Changing a minibinder against a MarR family regulator

The target is an EPS-associated transcriptional regulator of the MarR family, from Pseudomonadota.

Target sequence: MTGQEIQLRTLKLLEQNPHLSQRELSAELGVSLGKAHYVLKALVNMGWVKLDNFRRSDHKLGYAYLLTAKGIAEKADITVRFLARKQLEYEALREEIEQLKAEVSGVAGKSGRR

Starting binder sequence: MSEIKKELIKLLLQGIEDEDELAREVEKIVRKYPNASPADQLFAGVVVESYLIVLRVRKAAENGDSPEEILALLQ

Computed backbone of the complex, before any changes:
């Protein structure tokens, strides 16, 4: 999983659950707790995420990881670029499969040599 | 499938951040393929529009717009 993929998945998880703990993030990403901590800290340091207090006053204050304006923008950029790259990969794979299908059908040696 | 799709995707992956420059480069590619199928033209339009929205969202963030205002641009 690339660094941009980890960033995107983390931003999506925090957008869905701003109260996600580092342990929960570790489990969702399938990475060590130390890696999850590093990723969260990096996102905060880059200004993509900020740590804020709970609005709810239970008996304890919790913390929330909220996407900043910059974080929302970067998430959108990563999403569009990732989709674009995957579409190129899909087209290349589809073309390869079509070539292999033609070879299996035995057409390549007769009239389908074009 | 189509060459127009591949060229537009490759253009977007170059990371042009100036809207007017991106629009000019998209226009050049579109003119090269006047016979692109309607499906390929629609796909190309959606991809380009998505990235133009990303550029506008980045500009709004740089200008200090709130997260709520920026999310509205993505809707």

All structures and binding effects here are computer predictions, not measurements.

It seems that glutamate in place of Leu13, in the binder's first helix, is unfavorable to predicted binding. The leucine rests against target Arg81, while the mutant has no reliable bound position. Glutamate could in principle pair with arginine, but partly burying a charge may cost more than pairing returns. The starting design remains the parent sequence.

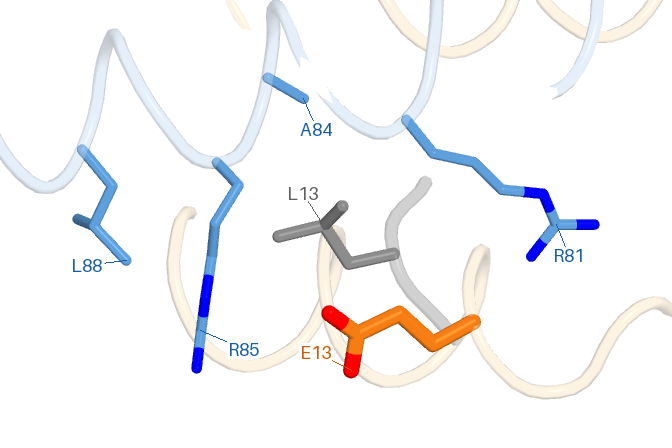
Glutamate (orange) in place of binder Leu13 (gray), with target Arg81, Ala84, Arg85 and Leu88 (blue). Here and below, any dashes link polar atoms that lie close in one sampled model; some don't hold up in repeat predictions, and the text doesn't count them.

The next mutant has glutamate in place of Lys5, valine in place of Ile9 and leucine in place of Val54. It is predicted to be much the weaker binder and is dropped. In the parent sequence, Lys5 forms a salt bridge with target Glu91, Ile9 meets target Ala84 and Leu88, and Val54 sits against target Ala76, Asp77 and Val80. The mutant cannot be placed confidently; charge repulsion and poorer fit are both plausible causes.

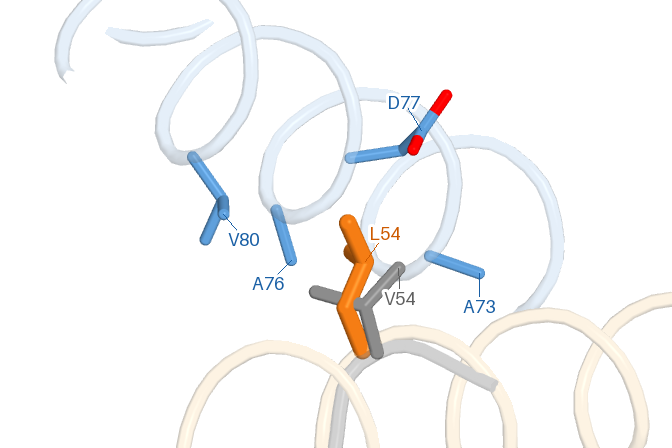
Leucine in place of binder Val54, overlaid on the parent's pose, with target Ala73, Ala76, Asp77 and Val80.

With asparagine in place of Leu74, computed binding trails that of the parent sequence. This fourth-helix leucine covers target Ala76, and without it no dependable pose emerges. A polar amide is probably a poor partner for alanine's methyl group, and leucine stays.

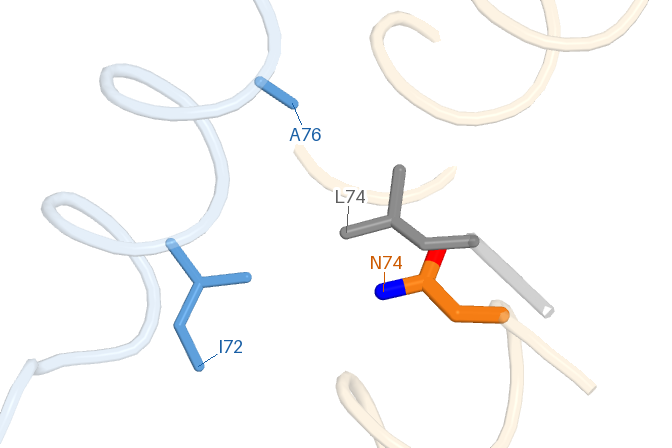
Asparagine in place of binder Leu74, with target Ile72 and Ala76.

Valine in place of Leu12 appears favorable to predicted binding and enters the parent sequence. The leucine only grazes target Arg81, and the valine lightly brushes target Val80 and Ala84. Along the same helix, binder Lys10 gains contact with target Leu88 and binder Leu13 with target Ala84, although binder Lys5 nears the like-charged target Arg94. The smaller side chain may let the helix settle more snugly.

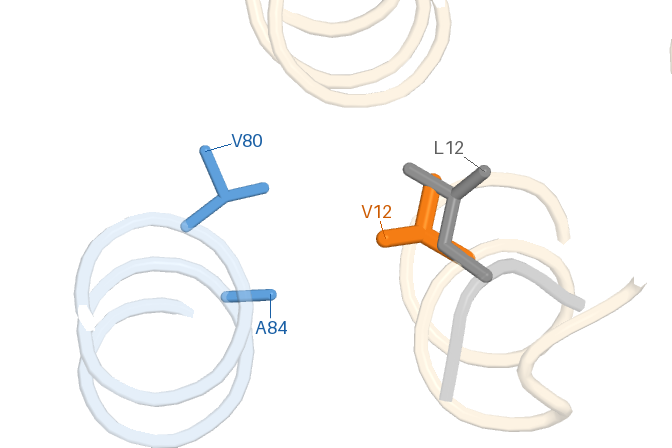
Valine in place of binder Leu12, with target Val80 and Ala84.

The mutant with lysine in place of Arg58 is modelled as the stronger binder and is carried forward. From the third helix, arginine forms salt bridges with target Glu74 and Asp77; lysine keeps only the bridge and packing with Asp77. The contacts do not explain the gain, but they show that more salt bridges need not mean a better design.

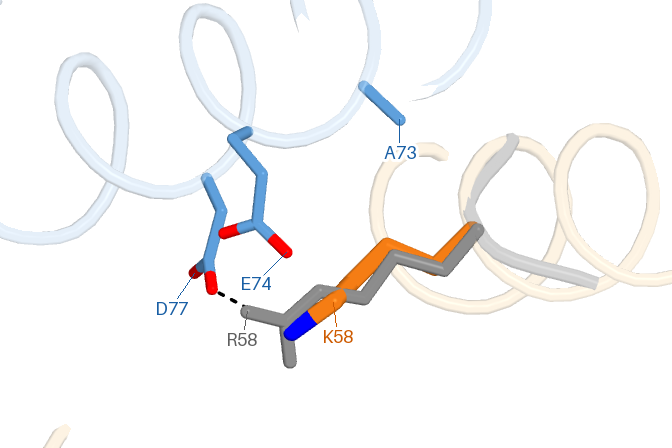
Lysine in place of binder Arg58, with target Ala73, Glu74 and Asp77.

With alanine in place of Leu13, predicted binding falls far behind that of the parent sequence, which is retained. Leucine lies against target Arg81, Ala84 and Arg85, which alanine scarcely reaches. The binder gains contacts through Tyr51 and Lys58, but its Lys5, Phe43 and Ser50 lose target Glu91, Gln87 and Val80, respectively. In this sequence, the missing bulk seems to shift the interface unprofitably.

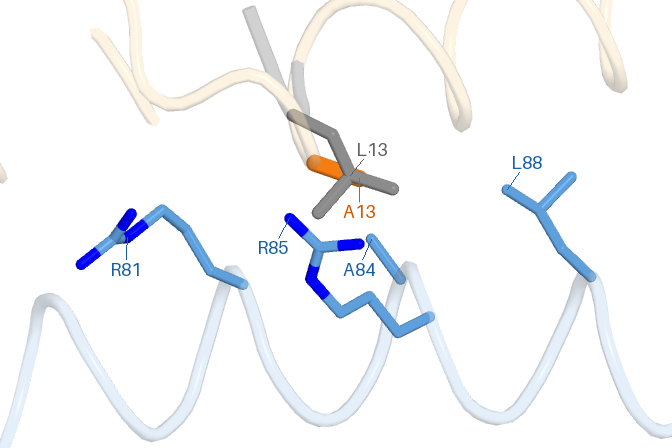
Alanine in place of binder Leu13, with target Arg81, Ala84, Arg85 and Leu88.

Tyrosine in place of Asp65 seems inconsequential for predicted binding and is not kept. Either side chain at this loop position only skims target Ala69, so its chemistry probably has little to act on.

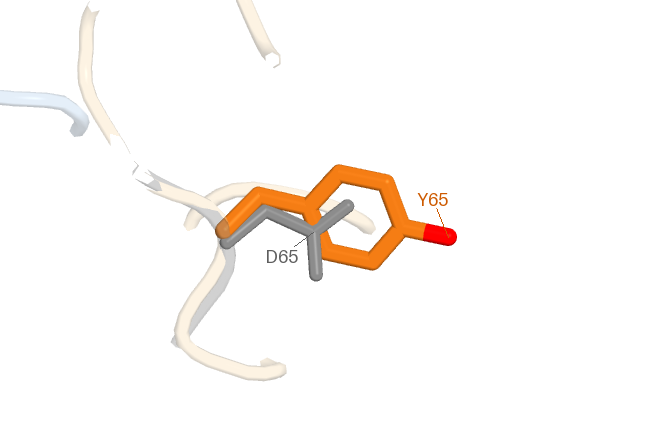
Tyrosine in place of binder Asp65, with no target residue near enough to draw.

Another mutant combines arginine in place of Lys5, lysine in place of Val54 and leucine in place of Ile70. It is computed to bind far more weakly and is discarded. The parent's Lys5 pairs with target Glu91, its Val54 meets target Ala76, Asp77 and Val80, and its Ile70 covers target Ala69 and Ile72. The mutant finds no convincing pose. A long, charged residue in valine's snug site is a reasonable suspect, though no change is tested alone.

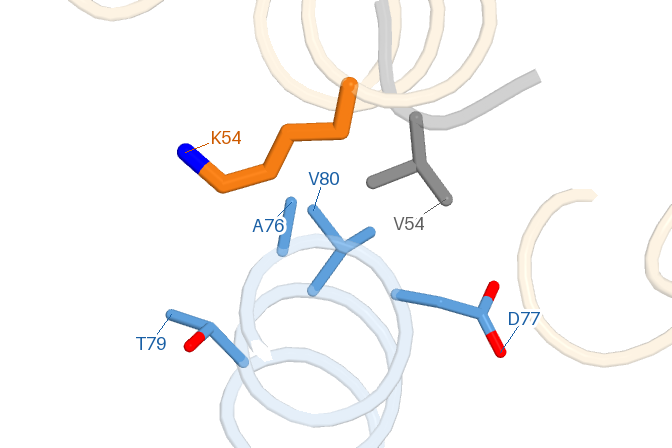
Lysine in place of binder Val54, with target Ala76, Asp77, Thr79 and Val80.

Expected binding with glutamate in place of Ala61 falls short of the parent's, so alanine stays. This third-helix alanine touches target Ala69, whereas glutamate also reaches target Lys70 and Ala73. No salt bridge appears, so the wider contact may strip water from the carboxylate without compensation.

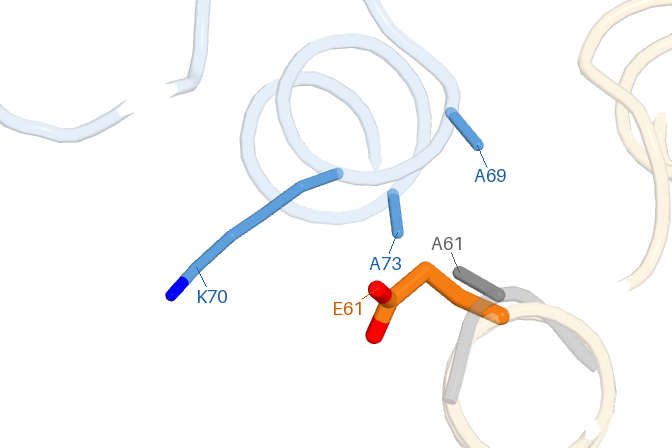
Glutamate in place of binder Ala61, with target Ala69, Lys70 and Ala73.

Tyrosine in place of Leu71, in the fourth helix, looks favorable to predicted binding and joins the parent sequence. Leucine contacts only target Ile72. Tyrosine keeps that contact, leans against target Glu15 and hydrogen bonds to it. The ring likely does leucine's nonpolar job while carrying a hydroxyl out to a new partner.

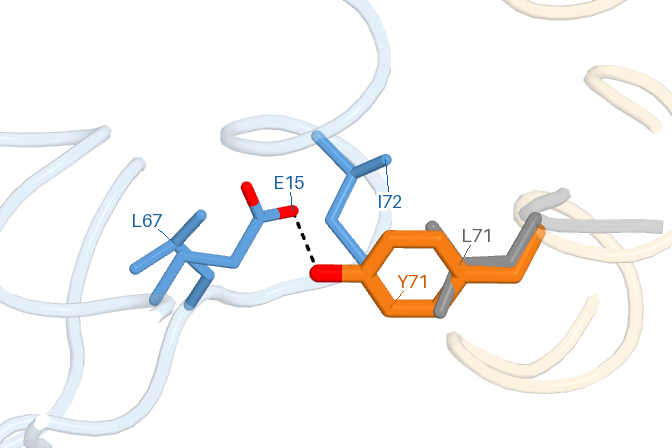
Tyrosine in place of binder Leu71, with target Glu15, Leu67 and Ile72.

A mutant with leucine in place of Ile9, alanine in place of Leu13 and isoleucine in place of Pro67 is predicted to be neither stronger nor weaker, and the parent sequence stands. Binder position 9 keeps target Ala84, Gln87 and Leu88, position 13 largely loses its packing, and position 67 touches target Ile72 as well as Ala69. Binder Val12 now presses on target Ala84, and binder Tyr51 hydrogen bonds to target Asp77. Something in this setting apparently offsets the earlier cost of alanine.

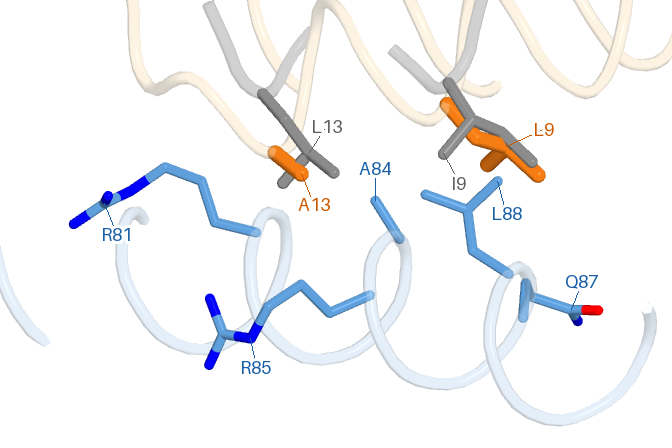
Leucine in place of binder Ile9 and alanine in place of Leu13, with target Arg81, Ala84, Arg85, Gln87 and Leu88.

With alanine in place of both Ser50 and Val57, and isoleucine in place of Pro67, modelled binding trails the parent's, and the changes are dropped. The binder's hold on target Val80 from position 50 and on target Ala73 from position 57 fades, while Ile67 spreads across target Thr68, Ala69 and Ile72. Thinner packing along the third helix may outweigh that addition.

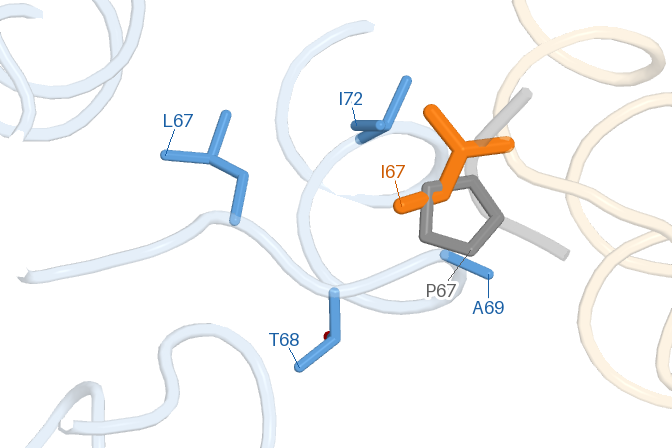
Isoleucine in place of binder Pro67, with target Leu67, Thr68, Ala69 and Ile72.

Alone, alanine in place of Ser50 appears to make no real difference to predicted binding and is not adopted. Both residues contact target Val80, so the hydroxyl seems dispensable. The previous loss therefore probably involves binder position 57, position 67 or the combination.

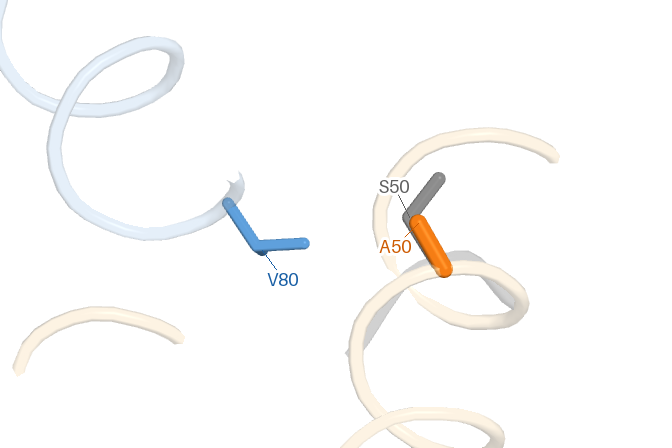
Alanine in place of binder Ser50, with target Val80.

The mutant with leucine in place of Lys5 and alanine in place of Asp20 is expected to bind about as well as the parent sequence, which stays. The salt bridge to target Glu91 disappears, and binder position 20, in the second helix, has no lasting target contact either way. That bridge may be worth little, as is common for ion pairs exposed to water.

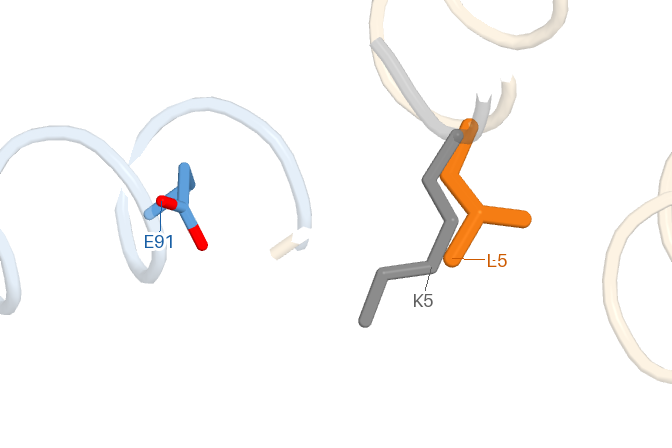
Leucine in place of binder Lys5, with target Glu91.

With valine in place of Ala61, leucine in place of Tyr71 and histidine in place of Leu74, predicted binding lags far behind, and the mutant is set aside. The parent's residues meet target Ala69, Glu15 with Ile72, and Ala76, respectively; the mutant's placement is uncertain. Restoring leucine undoes an earlier gain, and crowding at position 61 or polarity at position 74 may add to the loss.

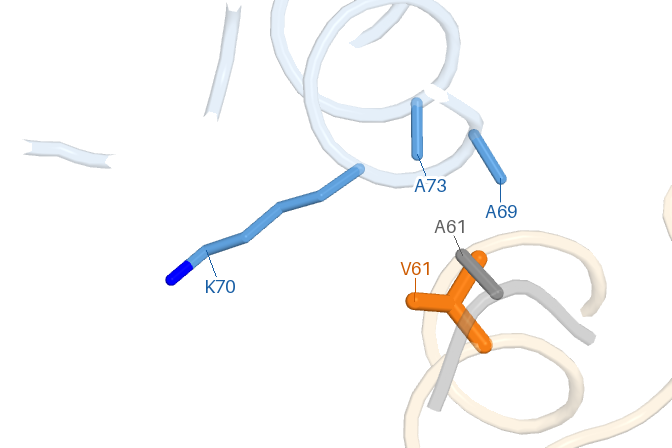
Valine in place of binder Ala61, with target Ala69, Lys70 and Ala73.

Together, isoleucine in place of Leu8, proline in place of Ile16 and glutamate in place of Leu42 seem favorable to computed binding, and all enter the parent sequence. They lie in the first helix, a loop and the third helix, and none holds a target contact before or after. The contacts offer no explanation, and no single change can be credited.

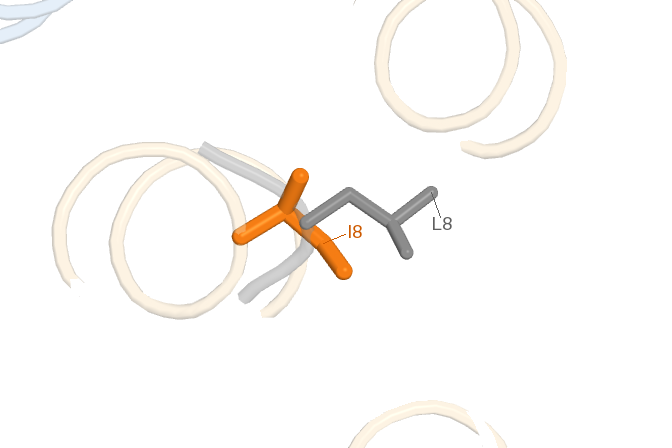
Isoleucine in place of binder Leu8, with no target residue near enough to draw.

A mutant carrying tyrosine in place of both Leu13 and Ser50, and phenylalanine in place of Pro67, is predicted to be by far the weaker binder and is rejected. Tyr13 hydrogen bonds to the backbone of target Arg81 but gives up target Ala84, Tyr50 adds target Leu83, and Phe67 adds target Thr68 and Ile72. Meanwhile, binder Lys6 loses target Leu88 and Glu95, and binder Ile9 loses target Gln87. The bulky rings may prop the first helix away from the target.

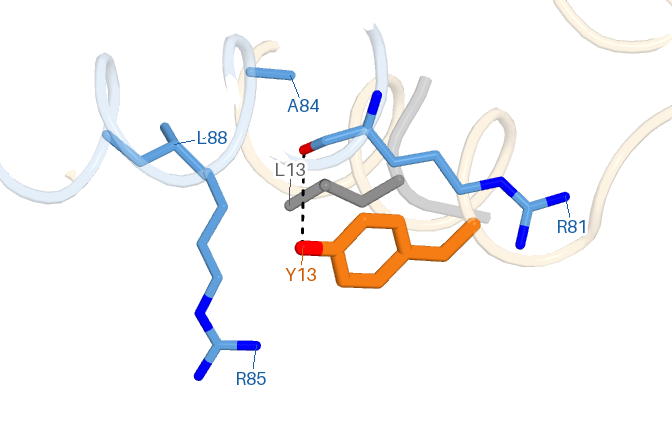
Tyrosine in place of binder Leu13, with target Arg81, Ala84, Arg85 and Leu88.

With leucine in place of Ile9 and alanine in place of Leu13, predicted binding surpasses that of the parent sequence, and both are kept. Leu9 retains target Ala84, Gln87 and Leu88, while Ala13 trades side-chain packing for a backbone hydrogen bond to target Arg85. Binder Met1 and Val12 gain packing with target Glu91 and Ala84, and binder Tyr51 hydrogen bonds to target Asp77, although the binder's Lys5 bridge and Phe43 contact go. Leu9 may help the helix accommodate alanine, but the parent has also changed since alanine was tried alone.

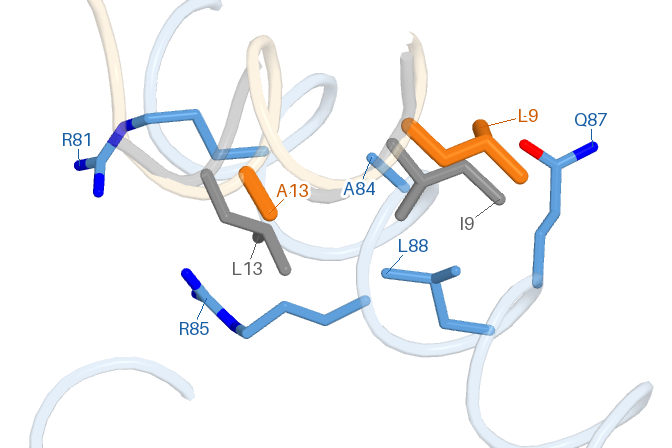
Leucine in place of binder Ile9 and alanine in place of Leu13, with target Arg81, Ala84, Arg85, Gln87 and Leu88.

Arginine in place of Tyr71 seems inconsequential for predicted binding, so tyrosine remains. Arginine keeps the contact with target Ile72 and engages target Glu15 through a salt bridge instead of tyrosine's hydrogen bond. Both offer a nonpolar stretch ending in a hydrogen-bond donor, which may explain the tie.

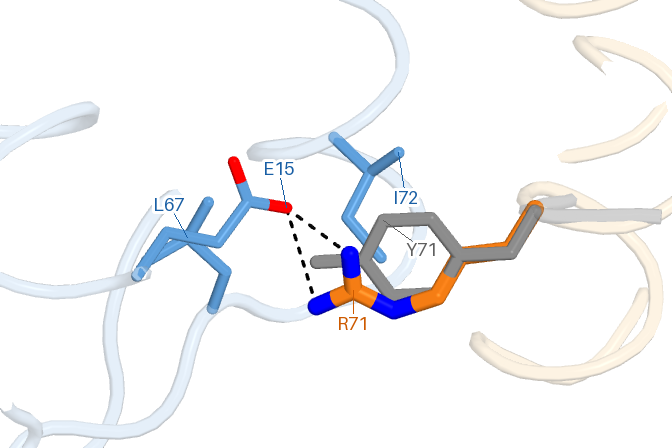
Arginine in place of binder Tyr71, with target Glu15, Leu67 and Ile72.

The best design carries Ile8, Leu9, Val12, Ala13, Pro16, Glu42, Lys58 and Tyr71. It is predicted to bind far better than the starting design, with a confidently modelled interface.

Final binder sequence: MSEIKKEILKLVAQGPEDEDELAREVEKIVRKYPNASPADQEFAGVVVESYLIVLRVKKAAENGDSPEEIYALLQ

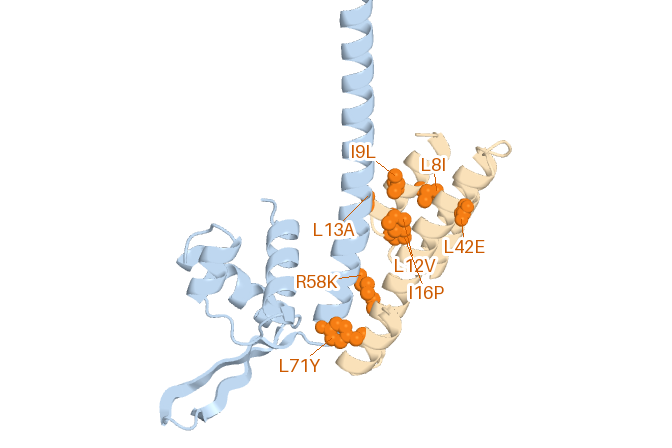
The final complex, with the target pale blue, the binder pale orange and side chains that differ from the start as orange spheres.

The predictions favor a binder that lays closely fitting nonpolar side chains along the target's helical surface from Ala69 to Leu88. Binder Leu9 and Val12 cover the region around target Ala84, and binder Tyr51 and Val54 cover target Val80. Binder Val57, Ala61, Ile70 and Leu74 meet the patch formed by target Ala69, Ile72, Ala73 and Ala76. Binder position 13 depends on context, with alanine favored only in a sequence that also has Leu9.

Among polar contacts, the predictions favor lysine at binder position 58 facing target Asp77, and tyrosine or arginine at position 71 facing target Glu15. The best design also pairs its Tyr51 with target Asp77 and its Lys6 with target Glu95. The predictions disfavor glutamate at binder positions 13 and 61 and asparagine at 74. Less certainly, since the changes come in groups, they argue against larger residues at 54 and against adding aromatic rings at 13, 50 and 67 together.